The target is an ArsR/SmtB family transcription factor from Loigolactobacillus zhaoyuanensis.

Target sequence: MTVTQEKLLHALNNRVRLAILEALKSGKKNVTELTDLIDAKQSNISQHLACLRGCGLIQQTRQGKYYYYEIVNTDIIHFLDEMTVVINSLNWTNEQTKVTCQSHMP

Starting minibinder sequence: SSSSSASSEETDIRIAKLARRLLQLLLEERRRRRRRKEGEGEEDDEDLEWLDILIRIIRRLYFRLARRLAARRAAAQ

Backbone model:
């Protein structure tokens, strides 16, 4: 039972992977749709999708020529929803001005 | 408020257990990274900062759900 929880930790411990999960809360999306929503290269998003699939958090289905990804468990969606509420309810505007979680290096 | 509250409570319980366990794992990971930092010096500062942010989020989430469940049980007695 601890393996799934460690995989969830691993998934959440990366900003792009969290952004992918947040985007998928609203329904399945293909890589192009995710690339439009997330400021990251498609190859990087594809690598993180493979990681999230390996963690057991998302599944891949094929519709026509495209592969779609979706969260496999509604409890994960609810967990992400509660995280969003917490993030919005904290005084992040003050801590965000102090936080150095910029992941980019130009 | 007048929705299917039994489903909501069961979901809150499951999410709280997950948050509690995740918090334990995150704190263990932070302890491991602190040991490596002492041995290696400047271990990934960005990773430590995100880890601290994630710990704050998960702790607040767990606390929020635990209080919601406690308030629900107090109202039901």
């Amino acid at each position: 039972m601890t393996v799934t929880q460690e995989k969830l930790l691993h998934a959440l411990n990366n900003r792009v992977r969290l952004a992918i999960l947040e985007a998928l809360k609203s329904g399945k999306k293909n890589v192009t749709e995710l690339t439009d929503l997330i400021d990251a290269k498609q190859s990087n998003i594809s690598q993180h999708l493979a990681c999230l699939r390996g963690c057991g958090l998302i599944q891949q289905t094929r519709q026509g020529k495209y592969y779609y990804y979706e969260i496999v468990n509604t409890d994960i969606i609810h967990f992400l929803d509660e995280m969003t509420v917490v993030i919005n309810s904290l005084n992040w505007t003050n801590e965000q001005t102090k936080v150095t979680c910029q992941s980019h290096m130009p | 408020s007048s929705s299917s509250s039994a489903s909501s409570e069961e979901t809150d319980i499951r999410i709280a257990k997950l948050a509690r366990r995740l918090l334990q794992l995150l704190l263990e990971e932070r302890r491991r990274r602190r040991r490596r930092k002492e041995g290696e010096g400047e271990e990934d500062d960005e990773d430590l900062e995100w880890l601290d942010i994630l710990i704050r989020i998960i702790r607040r989430l767990y606390f929020r759900l635990a209080r919601r469940l406690a308030a629900r049980r107090a109202a039901a007695q």

All structures and binding outcomes here are computed predictions, not experimental measurements.

What do the binder mutations D12N and E46G do? D12 lies near the target's similarly charged E82, and E46 grazes its Q102 and S103. Computed binding stays about level, so the starting design remains the baseline, the best design so far, on which each variant is built. N12 and G46 only brush target E82 and R15, respectively, and binder R64 loses target V85. Neither mutated position seems to contribute much.

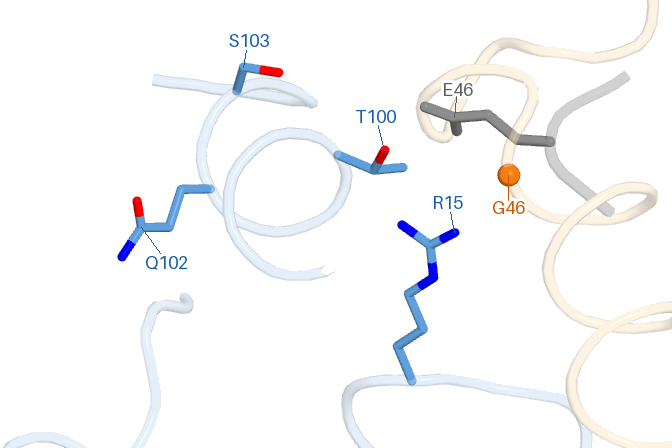
E46G near target R15, Q102 and S103, with the old side chain gray, the new residue orange and the target's residues blue. These views use one predicted model apiece and draw its polar contacts as dashes; a bond that most other predictions lack is treated as absent in the text.

How does L22Q with L61K fare? L22, on the binder's first helix, rests against target L8, L9 and F79, while L61, on the second, meets target F79, E82 and V86. The variant comes out far behind in the prediction, with no reliable placement on the target. Polar groups are probably costly to bury against this largely hydrophobic surface, though either mutation could be responsible.

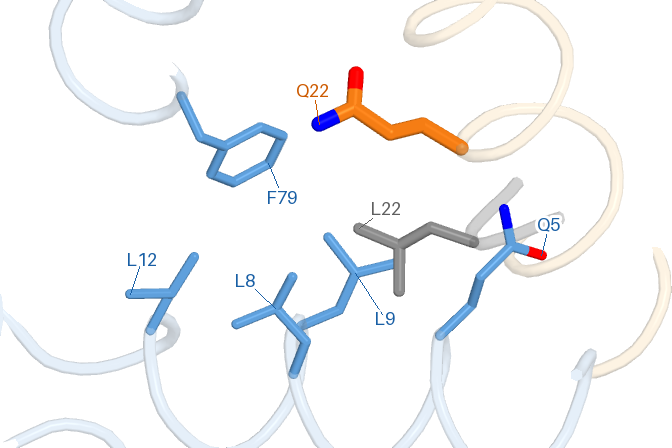
L22Q with target L8, L9 and F79.

What follows from I15Y, L25T, E46D and R64Q? I15 contacts target D75, H78 and F79, and L25 contacts target Q5, E6 and L9. E46 is peripheral, while R64 forms a salt bridge with target E82 and touches V85. Computed binding goes down sharply, and no dependable complex emerges. Crowding by tyrosine or removal of the salt bridge could each contribute.

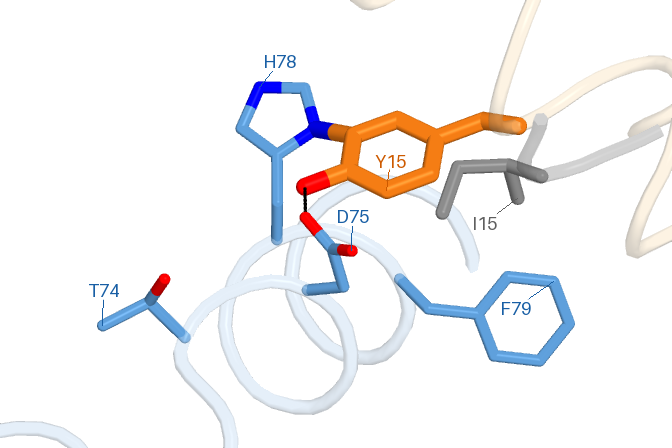
I15Y with target D75, H78 and F79.

What about L26Q, R33M, R60E and L61P? L26 touches target L9, R33 skims target N13, R60 lies against target V86 and L90, and L61 covers target F79, E82 and V86. This set is predicted to weaken binding greatly, leaving the binder's position uncertain. Proline is a natural suspect because it disrupts helices, but its effect is not isolated.

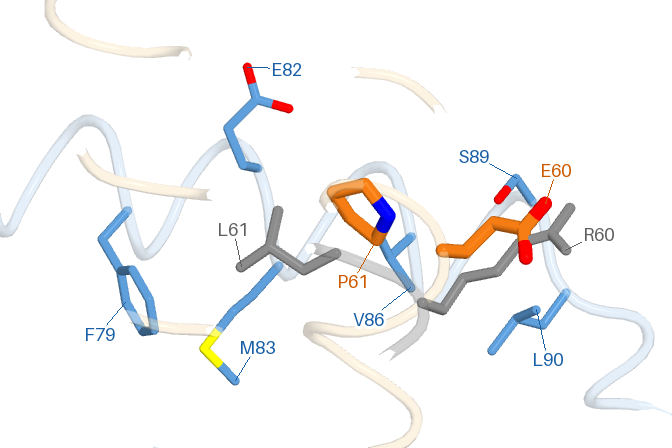
L61P and R60E overlaid on the baseline's pose, with target F79, E82, V86 and L90.

Where do L18Q, R21K, L26F and R56H lead? L18 sits against target L8 and F79, R21 against target Q5, and L26 against target L9; R56 has no consistent partner. The variant is predicted to bind far more weakly, and its contacts cannot be assigned reliably. One possible cause is that polar glutamine suits the target's L8 and F79 poorly.

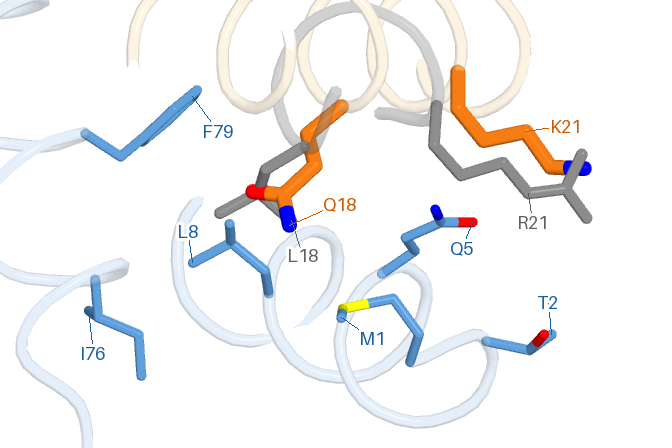
L18Q and R21K with target Q5, L8 and F79.

What does R68F do alone? The binder's R68 forms a salt bridge with target E82. Computed binding goes down. F68 finds no lasting partner, binder R64 loses target V85, and binder L65 loses target E82. The charge pair, which phenylalanine cannot form, probably helps hold this stretch of the second helix against the target.

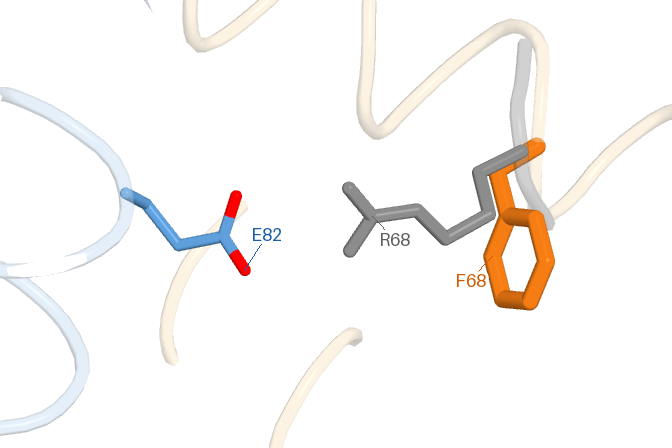
R68F with target E82.

How do D12R and L54H compare with the baseline? D12 is close to the target's acidic E82, and L54 nestles against its L12. The pair falls far behind in the prediction, with no trustworthy binding arrangement. Since arginine should complement a nearby glutamate, the likelier cause is the more polar histidine replacing a leucine-to-leucine contact, though neither mutation is tested alone.

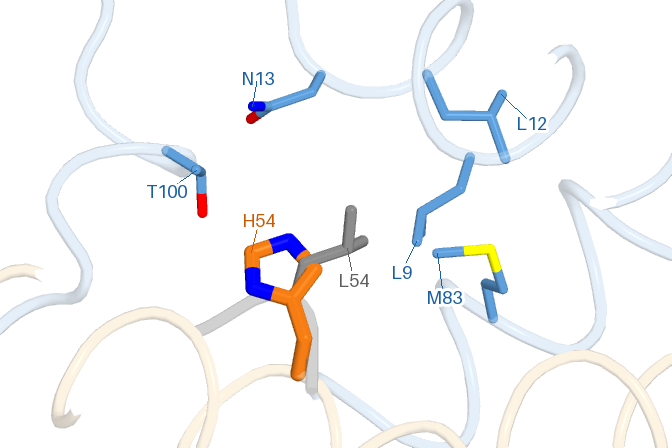
L54H with target L9, L12 and N13.

What happens with L22V? The leucine reaches the target's L8, L9 and F79. Predicted binding is essentially unchanged, and the mutation is not kept. V22 retains only target L8, while binder L61 shifts from target F79 to M83. A smaller hydrophobic side chain appears adequate here despite its shorter reach.

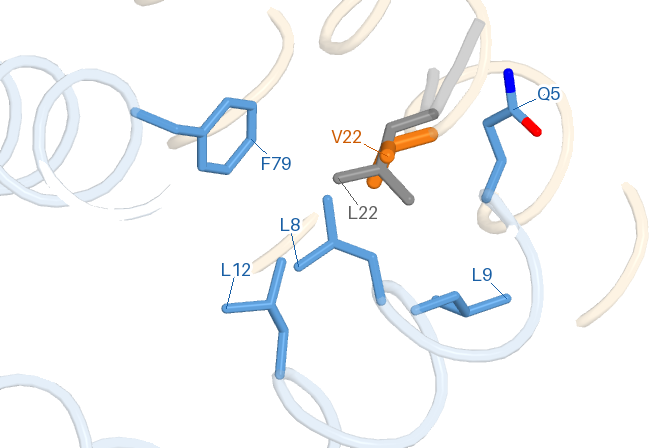
L22V with target L8, L9 and F79.

Does I57L make a difference? I57, on the second helix, fits against target M83, I87 and W92. The mutation is predicted to weaken binding. L57 keeps target I87 and W92 but loses M83. The two side chains are the same size, so shape probably matters: isoleucine branches closer to the backbone, at its beta carbon.

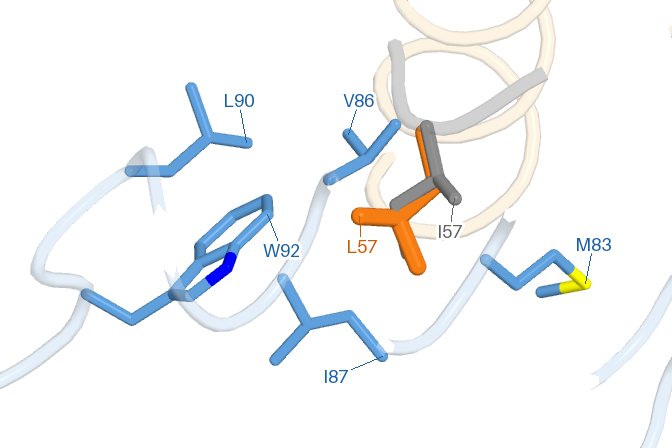
I57L with target M83, I87 and W92.

What comes of L18V with E49Y? L18 touches target L8 and F79, whereas E49 makes no sustained contact. This variant is predicted to bind more weakly. V18 keeps target F79 but trades L8 for M1, and Y49 remains unengaged. Binder T11 and L65 also lose target H78 and E82, respectively. Shortening position 18 is the more plausible cause, since it faces the target.

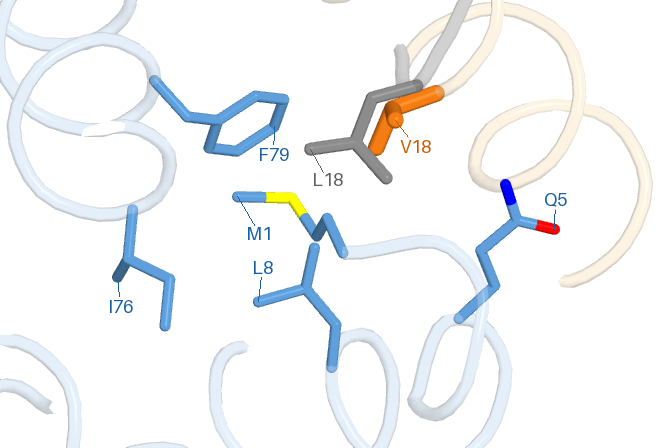
L18V with target M1, L8 and F79.

How does L61V fare? L61 lies against the target's F79, E82 and V86. The variant comes out ahead in the prediction and becomes the baseline. V61 keeps target E82 and V86 and contacts M83 in place of F79. A compact side chain that is still hydrophobic may let the second helix sit more comfortably.

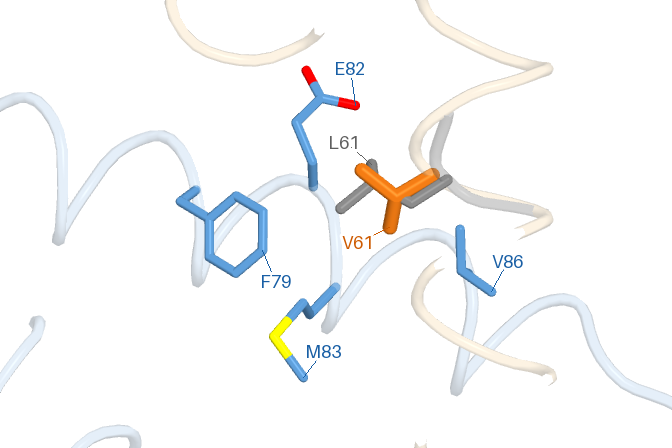
L61V with target F79, E82, M83 and V86.

What do T11R, I15L, R33M and I57V do together? T11 touches target H78, I15 meets target D75, H78 and F79, and R33 grazes target N13. In this baseline, I57 contacts target M83 and I87. Computed binding goes up, and all four are carried forward. R11 and L15 keep the same partners, and M33 has no stable one. V57 adds target V86, and binder V61 picks up target F79. Valine preserves beta branching at position 57, which may help, but no single mutation can be credited.

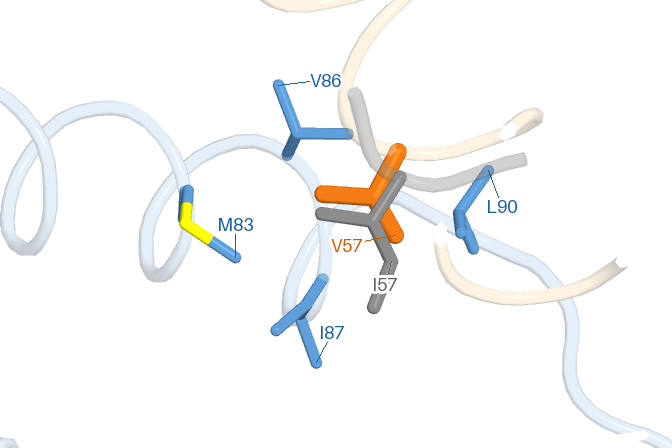
I57V with target M83, V86 and I87.

What is the effect of R14Q, E46R, I53V and L65E? R14 forms a salt bridge with target D75, E46 has no regular partner, I53 touches target W92, and L65 touches target E82. Computed binding drops steeply, and the binder has no well-defined placement. Removing the salt bridge and putting a negative charge beside target E82 are both plausible causes.

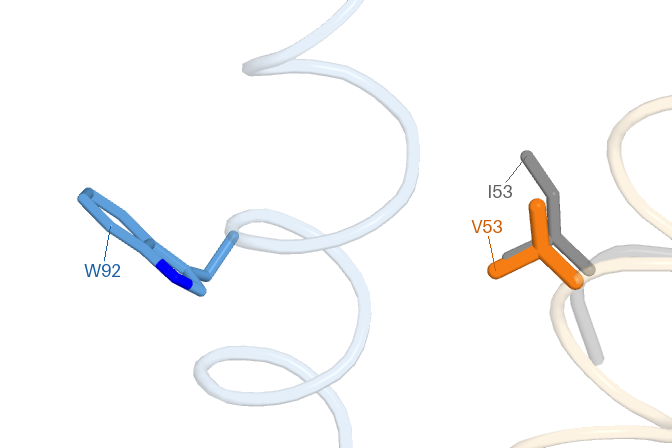
I53V with target W92.

And V61Q on its own? V61 sits among the target's F79, E82, M83 and V86. The mutation is predicted to weaken binding severely, with no credible complex to inspect. Burying an amide among mostly nonpolar groups is probably the problem, which also fits the earlier variant carrying lysine here.

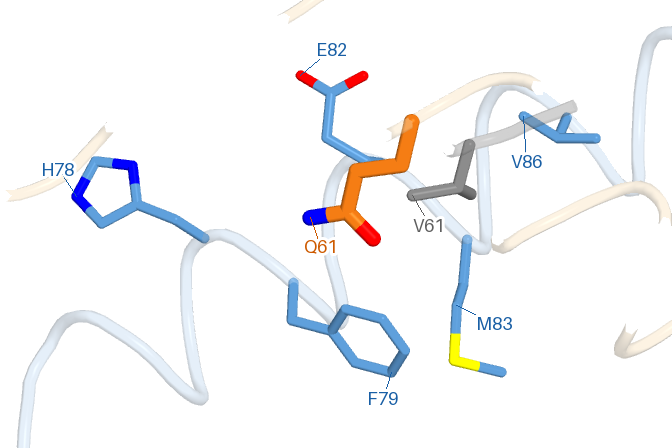
V61Q with target F79, E82, M83 and V86.

Where does L26A with R60N land? L26 contacts target L9, and R60 lies along target V86 and L90. The variant is predicted to bind more tightly and becomes the baseline. A26 still touches target L9, N60 keeps only target V86, and binder I58 loses target F79 and M83. These contacts do not explain the gain.

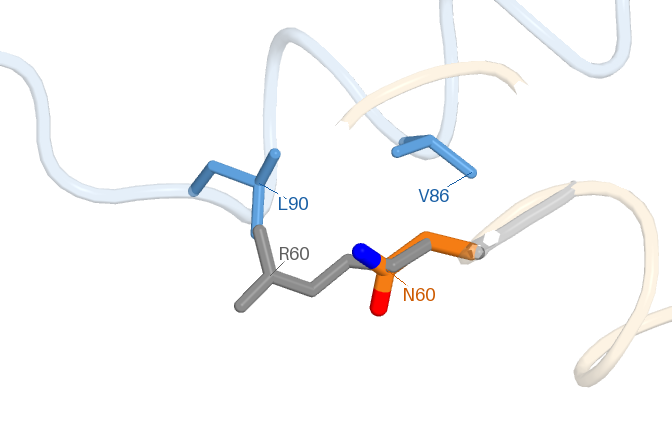
R60N with target V86 and L90.

What changes with R11A and R68Y? R11 leans on target H78, and R68 pairs with target E82. The variant comes out behind in the prediction. Neither new residue holds a contact. Elsewhere, binder W50 and I53 reach target V99, binder R56 hydrogen-bonds to the backbone of target N91, and binder D12 is no longer near target E82. These shifts apparently fail to compensate. The lost salt bridge is a likely cause, as with R68F, though R11A may contribute.

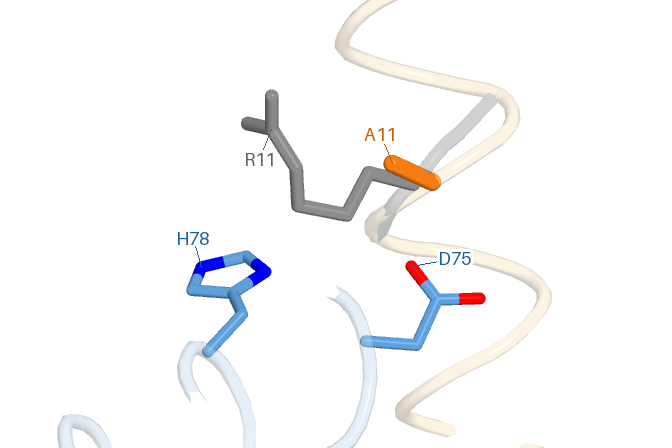
R11A with target D75 and H78.

The best design overall carries T11R, I15L, L26A, R33M, I57V, R60N and L61V, and is predicted to bind far more tightly than the starting design.

Final sequence: SSSSSASSEERDIRLAKLARRLLQLALEERRRMRRRKEGEGEEDDEDLEWLDILIRVIRNVYFRLARRLAARRAAAQ

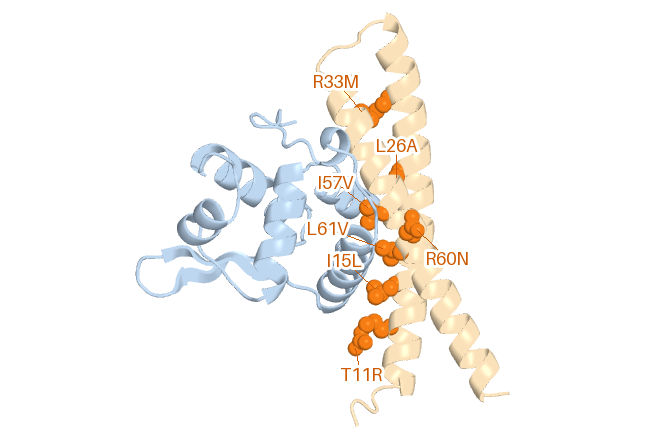
The final complex, with the target pale blue, the binder pale orange and side chains that differ from the start as orange spheres.

The predictions favor two binder helices that present a hydrophobic face edged with positive charge. On the first helix, L15, L18 and L22 gather around target F79, with the latter two also covering L8, while L25 and A26 extend the surface over target Q5, E6 and L9. On the second, V57 and V61 cover target M83 and V86, and compact, beta-branched side chains appear to suit both. Binder L54 and I53 meet target L12 and W92, respectively, and binder W50 hydrogen-bonds to the backbone of target L12, although none of these three is tested alone.

At the edges, the modelled interface pairs binder R14 with target D75, binder R21 with target E6, and binder R64 and R68 with target E82; the case for arginine is clearest at 68. Binder positions 22, 26 and 60 tolerate smaller residues. The predictions favor avoiding leucine at 57, aromatic replacements at 68, and polar or charged side chains within the hydrophobic face, most clearly at 61.